The target was a LytTR family transcriptional regulator DNA-binding domain-containing protein from Eubacteriales, possibly a single domain of it.

Target sequence: MVENNVESVRENDRYLEAIINRKKRTIPIASIEYVESRGRKIVLHLGCGEMTFYSKISEIEEKLVNNGFVRVHQSFMVRMADISKISRTAIKCGKIEVPVSRRYYGELRKILE

Starting antibody Fv, with heavy (HC) and light (LC) chains each numbered sequentially: VH: QVQLVQSGAEVKKPGSSVKVSCKASGYDFTSNSLHWVRQAPGQGLEWMGWIRPKFGVTQYNEKFKGRVTITADKSTSTAYMELSSLRSEDTAVYYCARPTFLTIYWGQGTTVTVSS VL: DIQMTQSPSSLSASVGDRVTITCKASQNIYGFVAWYQQKPGKAPKSLISSFGDLQSGVPSRFSGSGSGTDFTLTISSLQPEDFATYFCQQSYGRTMTFGQGTKVEIK

Structure prediction before any mutation:
Amino acid sequence: MVENNVESVRENDRYLEAIINRKKRTIPIASIEYVESRGRKIVLHLGCGEMTFYSKISEIEEKLVNNGFVRVHQSFMVRMADISKISRTAIKCGKIEVPVSRRYYGELRKILE
Amino acid sequence: QVQLVQSGAEVKKPGSSVKVSCKASGYDFTSNSLHWVRQAPGQGLEWMGWIRPKFGVTQYNEKFKGRVTITADKSTSTAYMELSSLRSEDTAVYYCARPTFLTIYWGQGTTVTVSS
Amino acid sequence: DIQMTQSPSSLSASVGDRVTITCKASQNIYGFVAWYQQKPGKAPKSLISSFGDLQSGVPSRFSGSGSGTDFTLTISSLQPEDFATYFCQQSYGRTMTFGQGTKVEIK
């Protein structure tokens, strides 16, 4: 009986790919707590460290939106499962609180019914 | 250039507390977590905890349950580690550290000696 | 917590020898392992960052390899200045954990 390796391909859908230090890297999406944009760079906030690379937050959004993340601000994405409170100006996610911009607030309210 | 400059060596008696400072420069202090790691003489590295200065959020090694407190002052870009109820086995060099993807930047270390 | 089991605890080798040091993680850490060199009385010095990247100014005789749970630091041709203790460290989890260290003695 021959076993198929198809399941390894499905695991790749749970990774973020980025160019960091001139090399292609694969970052498990499960390791990302929240995403921050600082200038032309993205900062991935992980469990006990940060990973920084050149990219646009809109490109990261495309990759993460179907993986449990939501954009809450021009400069922030958070994991939906971690959201505990939302107001017009801020959202609490786990132990952190990030700003919410007006552009994203309406969509967030629909998600959090 | 990233620098982490720690306060000077301390000699303490058992049962007292010590508070070690770590002043950061050369980066945005709120952009990264800051960690405390200690090393007893002849021993390995032991992680104590971290703080995210932007939010004041901390995570601690359970070994130190209730004895360690890590704080940060954003206005001075300085982190602090306070260890209470000191014992002789707390004699160690205490380091602050800032991990990045590319490296960990280490403070120079602060020797804390706990003796009668 | 993710445990890092480092081996050996010590070794003796001659100048020119190939030295390997291993670390085994208690779970997959996705390449989030770093390697440090520490000389007596000094803070640790980064050698290899996550994903095996050699730090600036570190000689090319140092390399890191591995995946999943098994990781190796290699010194291809040991030099007198490589007498030190070496540590692995994981940064995948919410805690930072270190291997116990490997003391390399030059014979």
């Amino acid at each position: 009986m021959v076993e198929n390796n198809v399941e390894s391909v499905r695991e790749n859908d749970r990774y973020l790919e980025a160019i960091i230090n001139r090399k292609k890297r694969t970052i498990p999406i499960a390791s990302i707590e929240y995403v921050e944009s600082r200038g032309r760079k993205i900062v991935l906030h992980l469990g006990c460290g940060e990973m920084t690379f050149y990219s646009k937050i809109s490109e990261i959004e495309e990759k993460l939106v179907n993986n449990g993340f939501v954009r809450v601000h021009q400069s922030f994405m958070v994991r939906m499962a971690d959201i505990s409170k939302i107001s017009r100006t801020a959202i609490k996610c786990g132990k952190i609180e990030v700003p919410v911009s007006r552009r994203y607030y309406g969509e967030l309210r629909k998600i959090l019914e | 250039q990233v620098q982490l400059v720690q306060s000077g060596a301390e000699v303490k008696k058992p049962g007292s507390s010590v508070k070690v400072s770590c002043k950061a420069s050369g980066y945005d202090f709120t952009s990264n977590s800051l960690h405390w790691v200690r090393q007893a003489p002849g021993q390995g590295l032991e992680w104590m905890g971290w703080i995210r200065p932007k939010f004041g959020v901390t995570q601690y090694n359970e070994k130190f349950k209730g004895r360690v407190t890590i704080t940060a002052d954003k206005s001075t870009s300085t982190a602090y580690m306070e260890l209470s109820s000191l014992r002789s086995e707390d004699t160690a060099v205490y380091y602050c550290a800032r991990p990045t993807f590319l490296t960990i930047y280490w403070g120079q270390g602060t020797t804390v000696t706990v003796s009668s | 917590d993710i445990q890092m089991t480092q081996s050996p605890s010590s070794l003796s080798a001659s100048v020119g020898d190939r030295v390997t040091i291993t670390c085994k993680a208690s779970q997959n850490i996705y390449g989030f392992v770093a390697w440090y060199q520490q000389k007596p009385g000094k803070a640790p010095k980064s050698l290899i960052s996550s994903f095996g990247d050699l730090q600036s100014g570190v000689p090319s005789r140092f390399s890191g390899s591995g995946s999943g749970t098994d990781f190796t630091l290699t010194i291809s041709s040991l030099q007198p200045e490589d007498f030190a203790t070496y540590f692995c460290q994981q940064s995948y989890g919410r805690t930072m954990t270190f291997g116990q260290g490997t003391k390399v003695e030059i014979k």

All structures and outcomes described here were computed, and none was checked by experiment.

The first variant, HC Asp28Tyr, ranked lower than the starting design. The aspartate, in CDR-H1, had formed a salt bridge with target Arg38. Tyrosine could not supply the negative charge, which may explain the decline, although the complex was modelled too uncertainly to show its contacts.

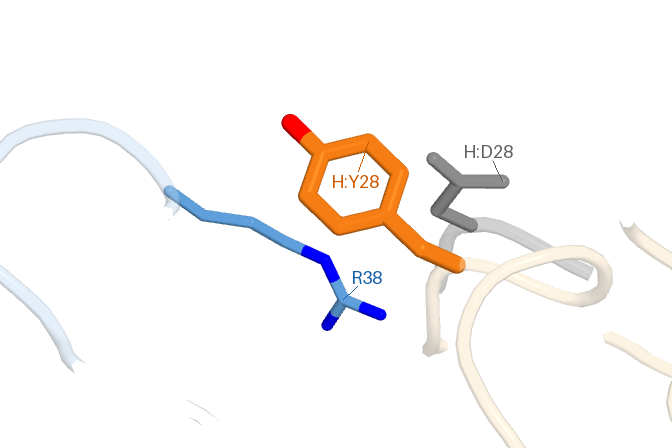
HC Asp28Tyr is shown near target Arg38, with the old side chain in gray, the new one in orange and target residues in blue. The close-ups each come from a single predicted structure, whose polar contacts are dashed; the text follows the consensus of the predictions, so the two can differ.

HC Ser33Arg was predicted to bind far worse. This CDR-H1 serine had hydrogen-bonded through its backbone to target Glu50. No reliable arrangement emerged for the variant. Arginine might seem a natural partner for glutamate, but its long, charged side chain was perhaps too much to accommodate so close to the target.

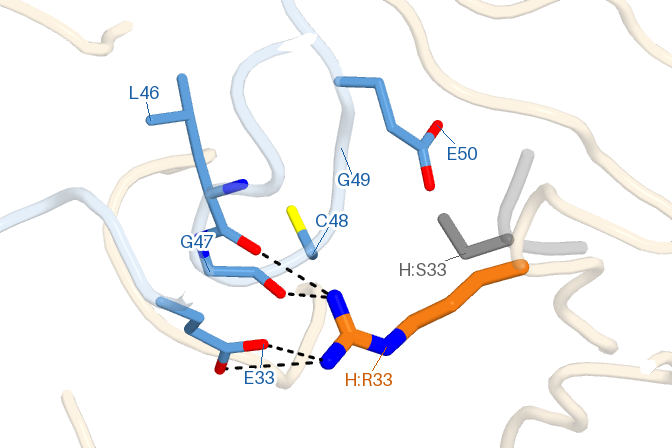
HC Ser33Arg is shown with target Glu33 and Leu46 through Glu50.

With HC Phe55Trp, the modelled interface deteriorated sharply. The CDR-H2 phenylalanine had rested against target Tyr34, Ile96, Glu97 and Val98, a largely hydrophobic patch. Tryptophan's larger ring system may have exceeded the available space, but the binding geometry was too doubtful to confirm this.

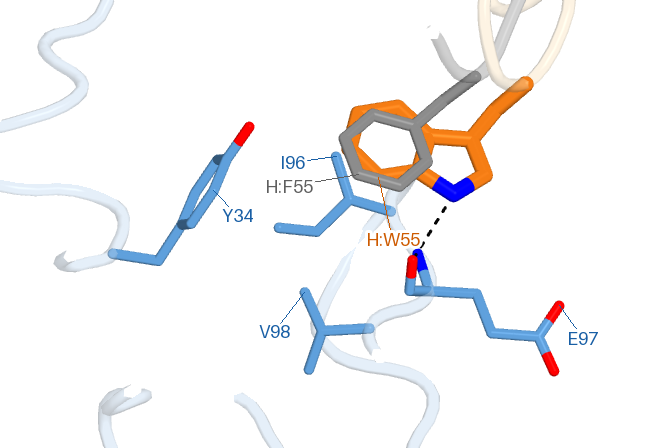
HC Phe55Trp is shown with target Tyr34, Ile96, Glu97 and Val98.

LC Arg94Ser was computed to be unfavorable. From CDR-L3, arginine had paired with target Glu33 and lain against target Gly47. Serine offered neither the charge nor the reach, a plausible reason why no dependable complex was obtained. The starting design remained the incumbent.

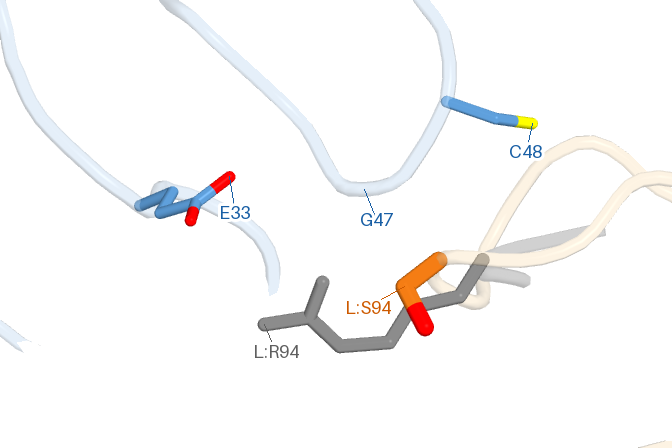
LC Arg94Ser is shown with target Glu33, Gly47 and Cys48.

HC Pro99Tyr, in CDR-H3, ranked far higher and became the incumbent. Proline had only grazed target Cys48 and Glu50, and tyrosine did little more, also brushing target Gly49. Elsewhere, HC Ser31 gained a hydrogen bond to target Arg38, HC Trp50 met target Gly47, and HC Arg52 moved its hydrogen bond from the backbone of target Leu46 to that of Gly47. HC Phe101 left target Ile20 and Arg25. The direct contacts did not explain so large a gain; replacing the constrained proline may have let the loop settle differently.

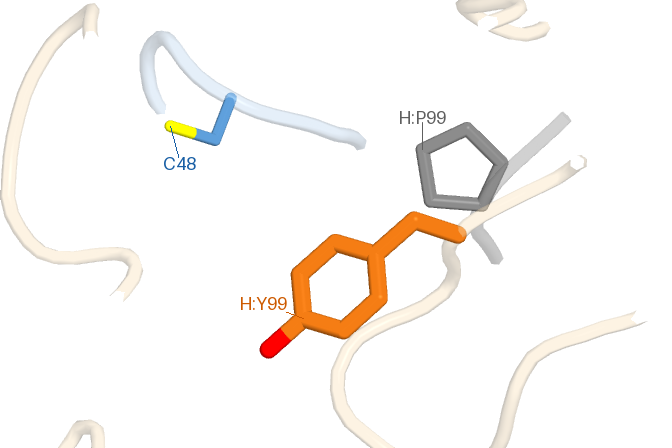
HC Pro99Tyr is shown beside target Cys48.

LC Met96Val left the ranking about the same and was not retained. In CDR-L3, valine sat against target Cys48, which methionine had scarcely reached. However, HC Arg52 lost a salt bridge to target Glu50 while regaining its bond to the target Leu46 backbone, so gains and losses may have cancelled.

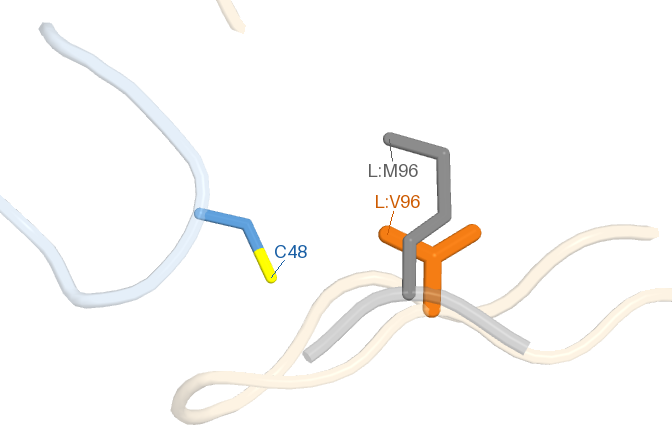
LC Met96Val is shown beside target Cys48.

For LC Gly93Lys, predicted binding was essentially unchanged, and the incumbent stood. Lysine preserved this CDR-L3 position's main-chain hydrogen bond with target Cys48 and added a bond to the backbone of target Ala30. The site evidently had room for a long side chain but gained little from it.

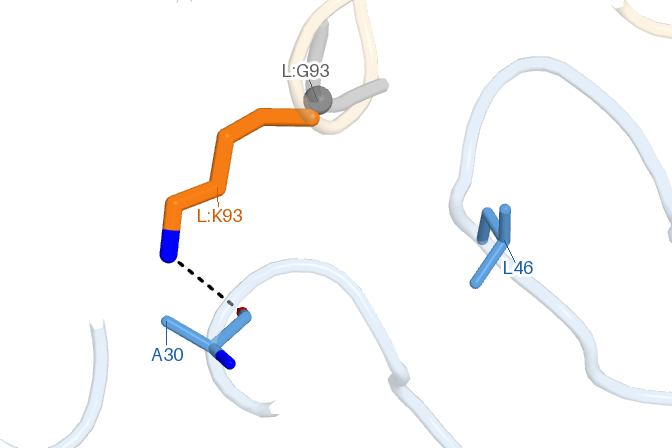
LC Gly93Lys is shown with target Ala30 and Leu46.

HC Tyr99Phe was computed to be neutral, so tyrosine stayed. Both rings made only glancing contact with target Cys48, Gly49 and Glu50. The hydroxyl therefore seemed dispensable, and the earlier gain probably came from the aromatic ring, the removal of proline, or both.

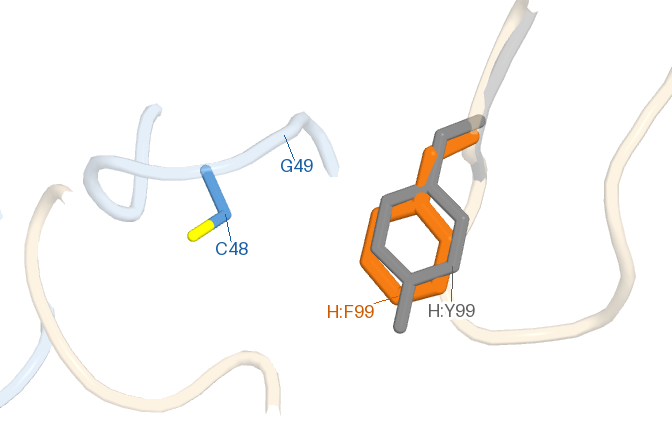
HC Tyr99Phe is shown with target Cys48 and Gly49.

HC Val57Lys ranked level with the incumbent and was set aside. In CDR-H2, valine's nonpolar contact with target Ile96 gave way to a hydrogen bond with the backbone of target Lys95. Packing increased elsewhere, including HC Trp50 against target Cys48, while HC Asp28 and HC Ser31 lost their bonds to target Arg38. The position appeared to tolerate either chemistry.

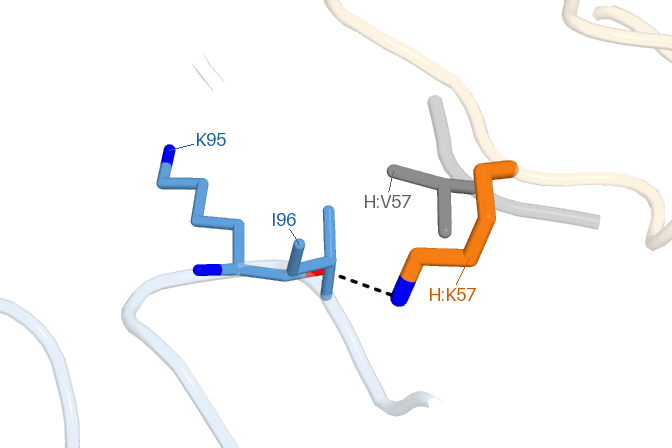
HC Val57Lys is shown with target Lys95 and Ile96.

After HC Ser33Asn, the modelled interface was neither better nor worse, and serine was kept. In the incumbent, serine bonded to target Glu50 through both backbone and side chain. Asparagine retained only the backbone bond, but contacted target Cys48 and Gly49 and hydrogen-bonded to the main chain of target Gly47 and Cys48. These gains may have been offset by the lost Glu50 bond and by HC Asp28 and HC Ser31 again releasing target Arg38.

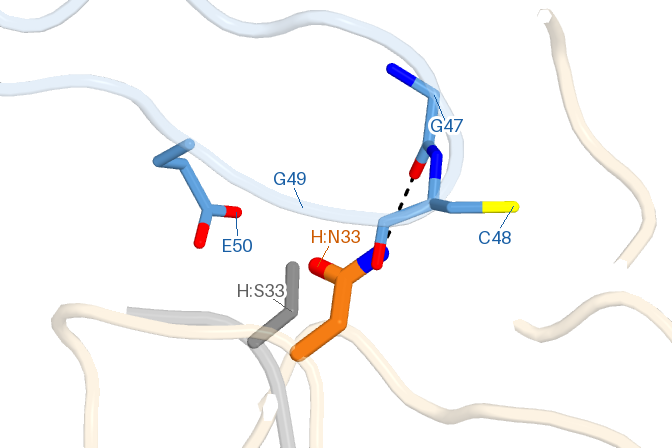
HC Ser33Asn is shown with target Gly47 through Glu50.

HC Lys54Arg was predicted to bind better and was carried forward alongside HC Tyr99. The CDR-H2 lysine had formed a salt bridge with target Glu36, close to the like charge of target Arg38. Arginine kept both relationships and also lay against target Glu36 and Phe76. Its broad, flat guanidinium group probably gave a closer fit, outweighing the loss of the salt bridge between HC Arg52 and target Glu50.

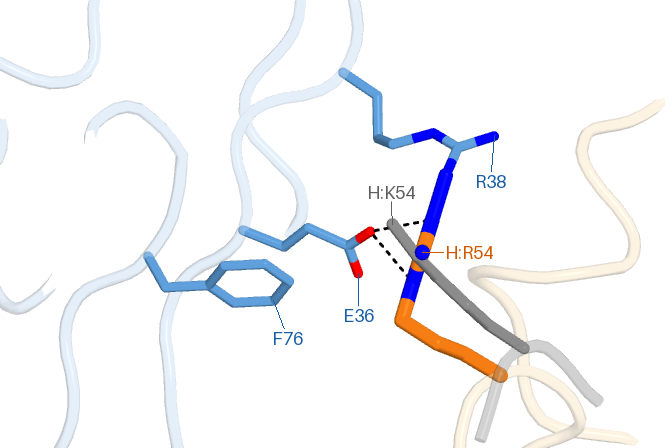
HC Lys54Arg is shown with target Glu36, Arg38 and Phe76.

HC Asp28Glu ranked lower. Despite carrying the same charge, glutamate made no persistent target contact, and the salt bridge to target Arg38 disappeared. HC Ser31 also lost hydrogen bonds to target Glu36 and Arg38, although the HC Thr30 backbone picked up the latter. Together with the tyrosine result, this suggested that both length and charge mattered. The bridge alone was an incomplete explanation, since other variants had lost it without penalty.

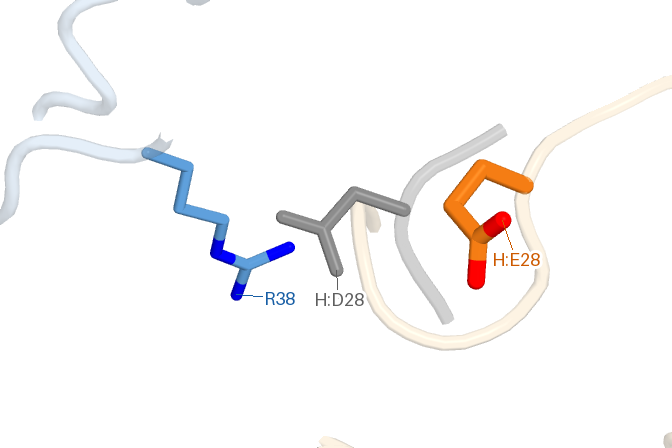
HC Asp28Glu is shown near target Arg38.

The modelled interface also deteriorated with HC Phe101Lys. This CDR-H3 phenylalanine had covered target Leu46, Cys48, Gly49, Glu50 and Met51, whereas lysine found no lasting partner. A flexible, charged side chain was presumably a poor replacement for a ring on this mostly nonpolar surface.

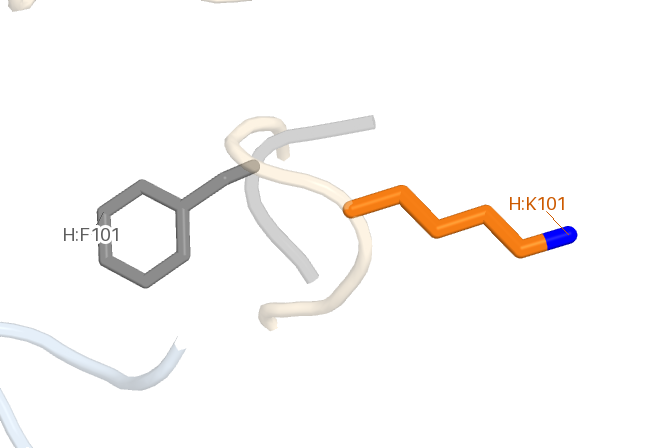
HC Phe101Lys is shown with the old binder laid onto the new pose and no target residue near enough to draw.

HC Ser33His was computed to be favorable, giving a new incumbent. Histidine kept both the backbone and side-chain bonds that serine had made to target Glu50. It also bonded to the backbone of target Gly47 and lay along target Gly47 through Glu50, although some contacts elsewhere lapsed, including HC Phe55 with target Phe76. The compact, polar ring seemed to combine the advantages of serine and asparagine without the length of arginine.

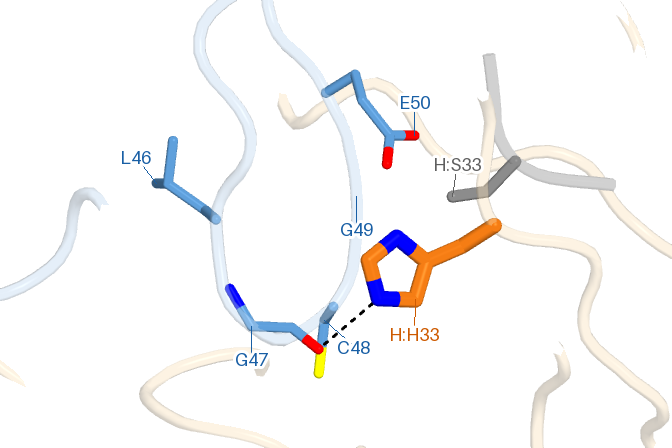
HC Ser33His is shown with target Leu46 through Glu50.

LC Gly93Ser made no appreciable difference to the ranking and was not adopted. The main-chain hydrogen bond to target Cys48 disappeared, leaving serine in only faint contact with target Gly47 and Cys48. As with lysine, the outcome suggested a tolerant position, and even the backbone bond appeared nonessential.

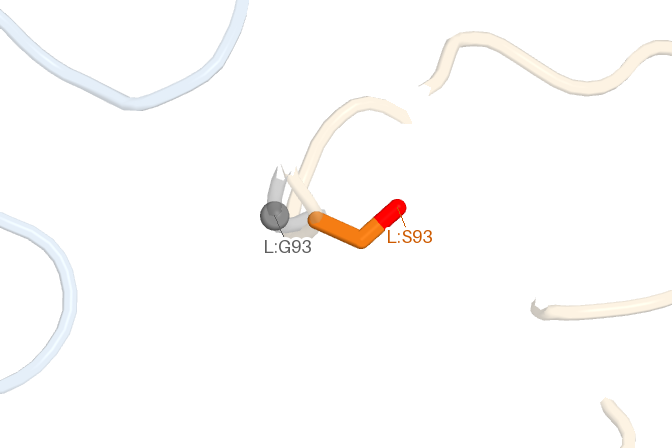
LC Gly93Ser is shown with no target residue near enough to draw.

HC Phe101Asn was predicted to bind worse. Asparagine formed a main-chain hydrogen bond with target Glu50 and another bond to the backbone of target Thr52, but gave up the ring's contacts with target Leu46, Cys48, Gly49 and Met51. Together with the lysine variant, this implied that polar side chains could not make up for the lost hydrophobic packing.

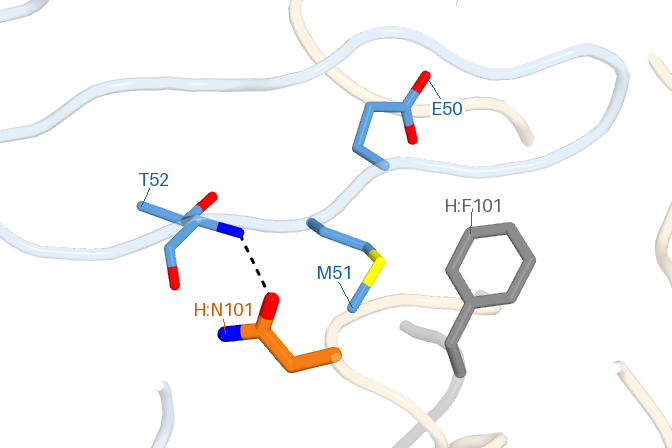
HC Phe101Asn is shown with target Glu50, Met51 and Thr52, with the old binder laid onto the new pose.

The best design overall combined HC Pro99Tyr, HC Lys54Arg and HC Ser33His. It ranked far higher than the starting design, and its interface was predicted with confidence.

Final sequence: VH: QVQLVQSGAEVKKPGSSVKVSCKASGYDFTSNHLHWVRQAPGQGLEWMGWIRPRFGVTQYNEKFKGRVTITADKSTSTAYMELSSLRSEDTAVYYCARYTFLTIYWGQGTTVTVSS VL: DIQMTQSPSSLSASVGDRVTITCKASQNIYGFVAWYQQKPGKAPKSLISSFGDLQSGVPSRFSGSGSGTDFTLTISSLQPEDFATYFCQQSYGRTMTFGQGTKVEIK

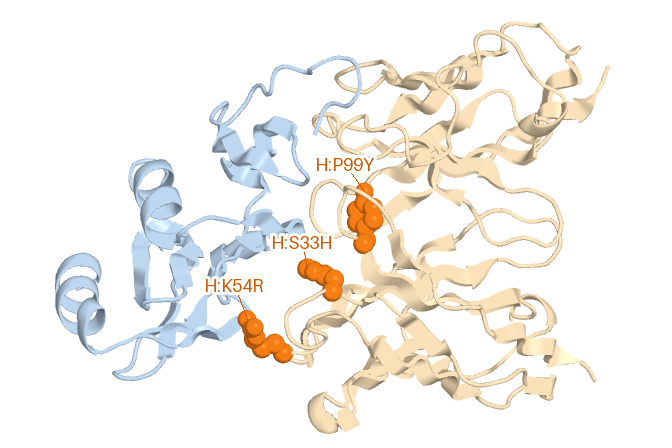
The final complex is shown with the target in pale blue, the binder in pale orange and the side chains that differ from the start as orange spheres.

The predictions favored a binder that enclosed the target segment from Leu46 to Met51. That meant a compact, hydrogen-bonding histidine at HC 33, an aromatic residue in place of proline at HC 99, and phenylalanine at HC 101. Phenylalanine was also preferred at HC 55, against target Tyr34, Ile96 and Glu97.

Around these contacts, the predictions favored complementary charges of suitable shape: aspartate at HC 28 for target Arg38, arginine at HC 54 for target Glu36, and arginine at LC 94 for target Glu33. Further salt bridges, from HC Arg52 to target Glu33 and from LC Asp53 to target Lys23 and Arg25, were present but never tested by substitution. HC 57, LC 93 and LC 96 accepted the alternatives tried without benefit. The choices to avoid, on these predictions, were arginine at HC 33, tryptophan at HC 55, polar residues at HC 101, longer side chains at HC 28, and a short, uncharged residue at LC 94.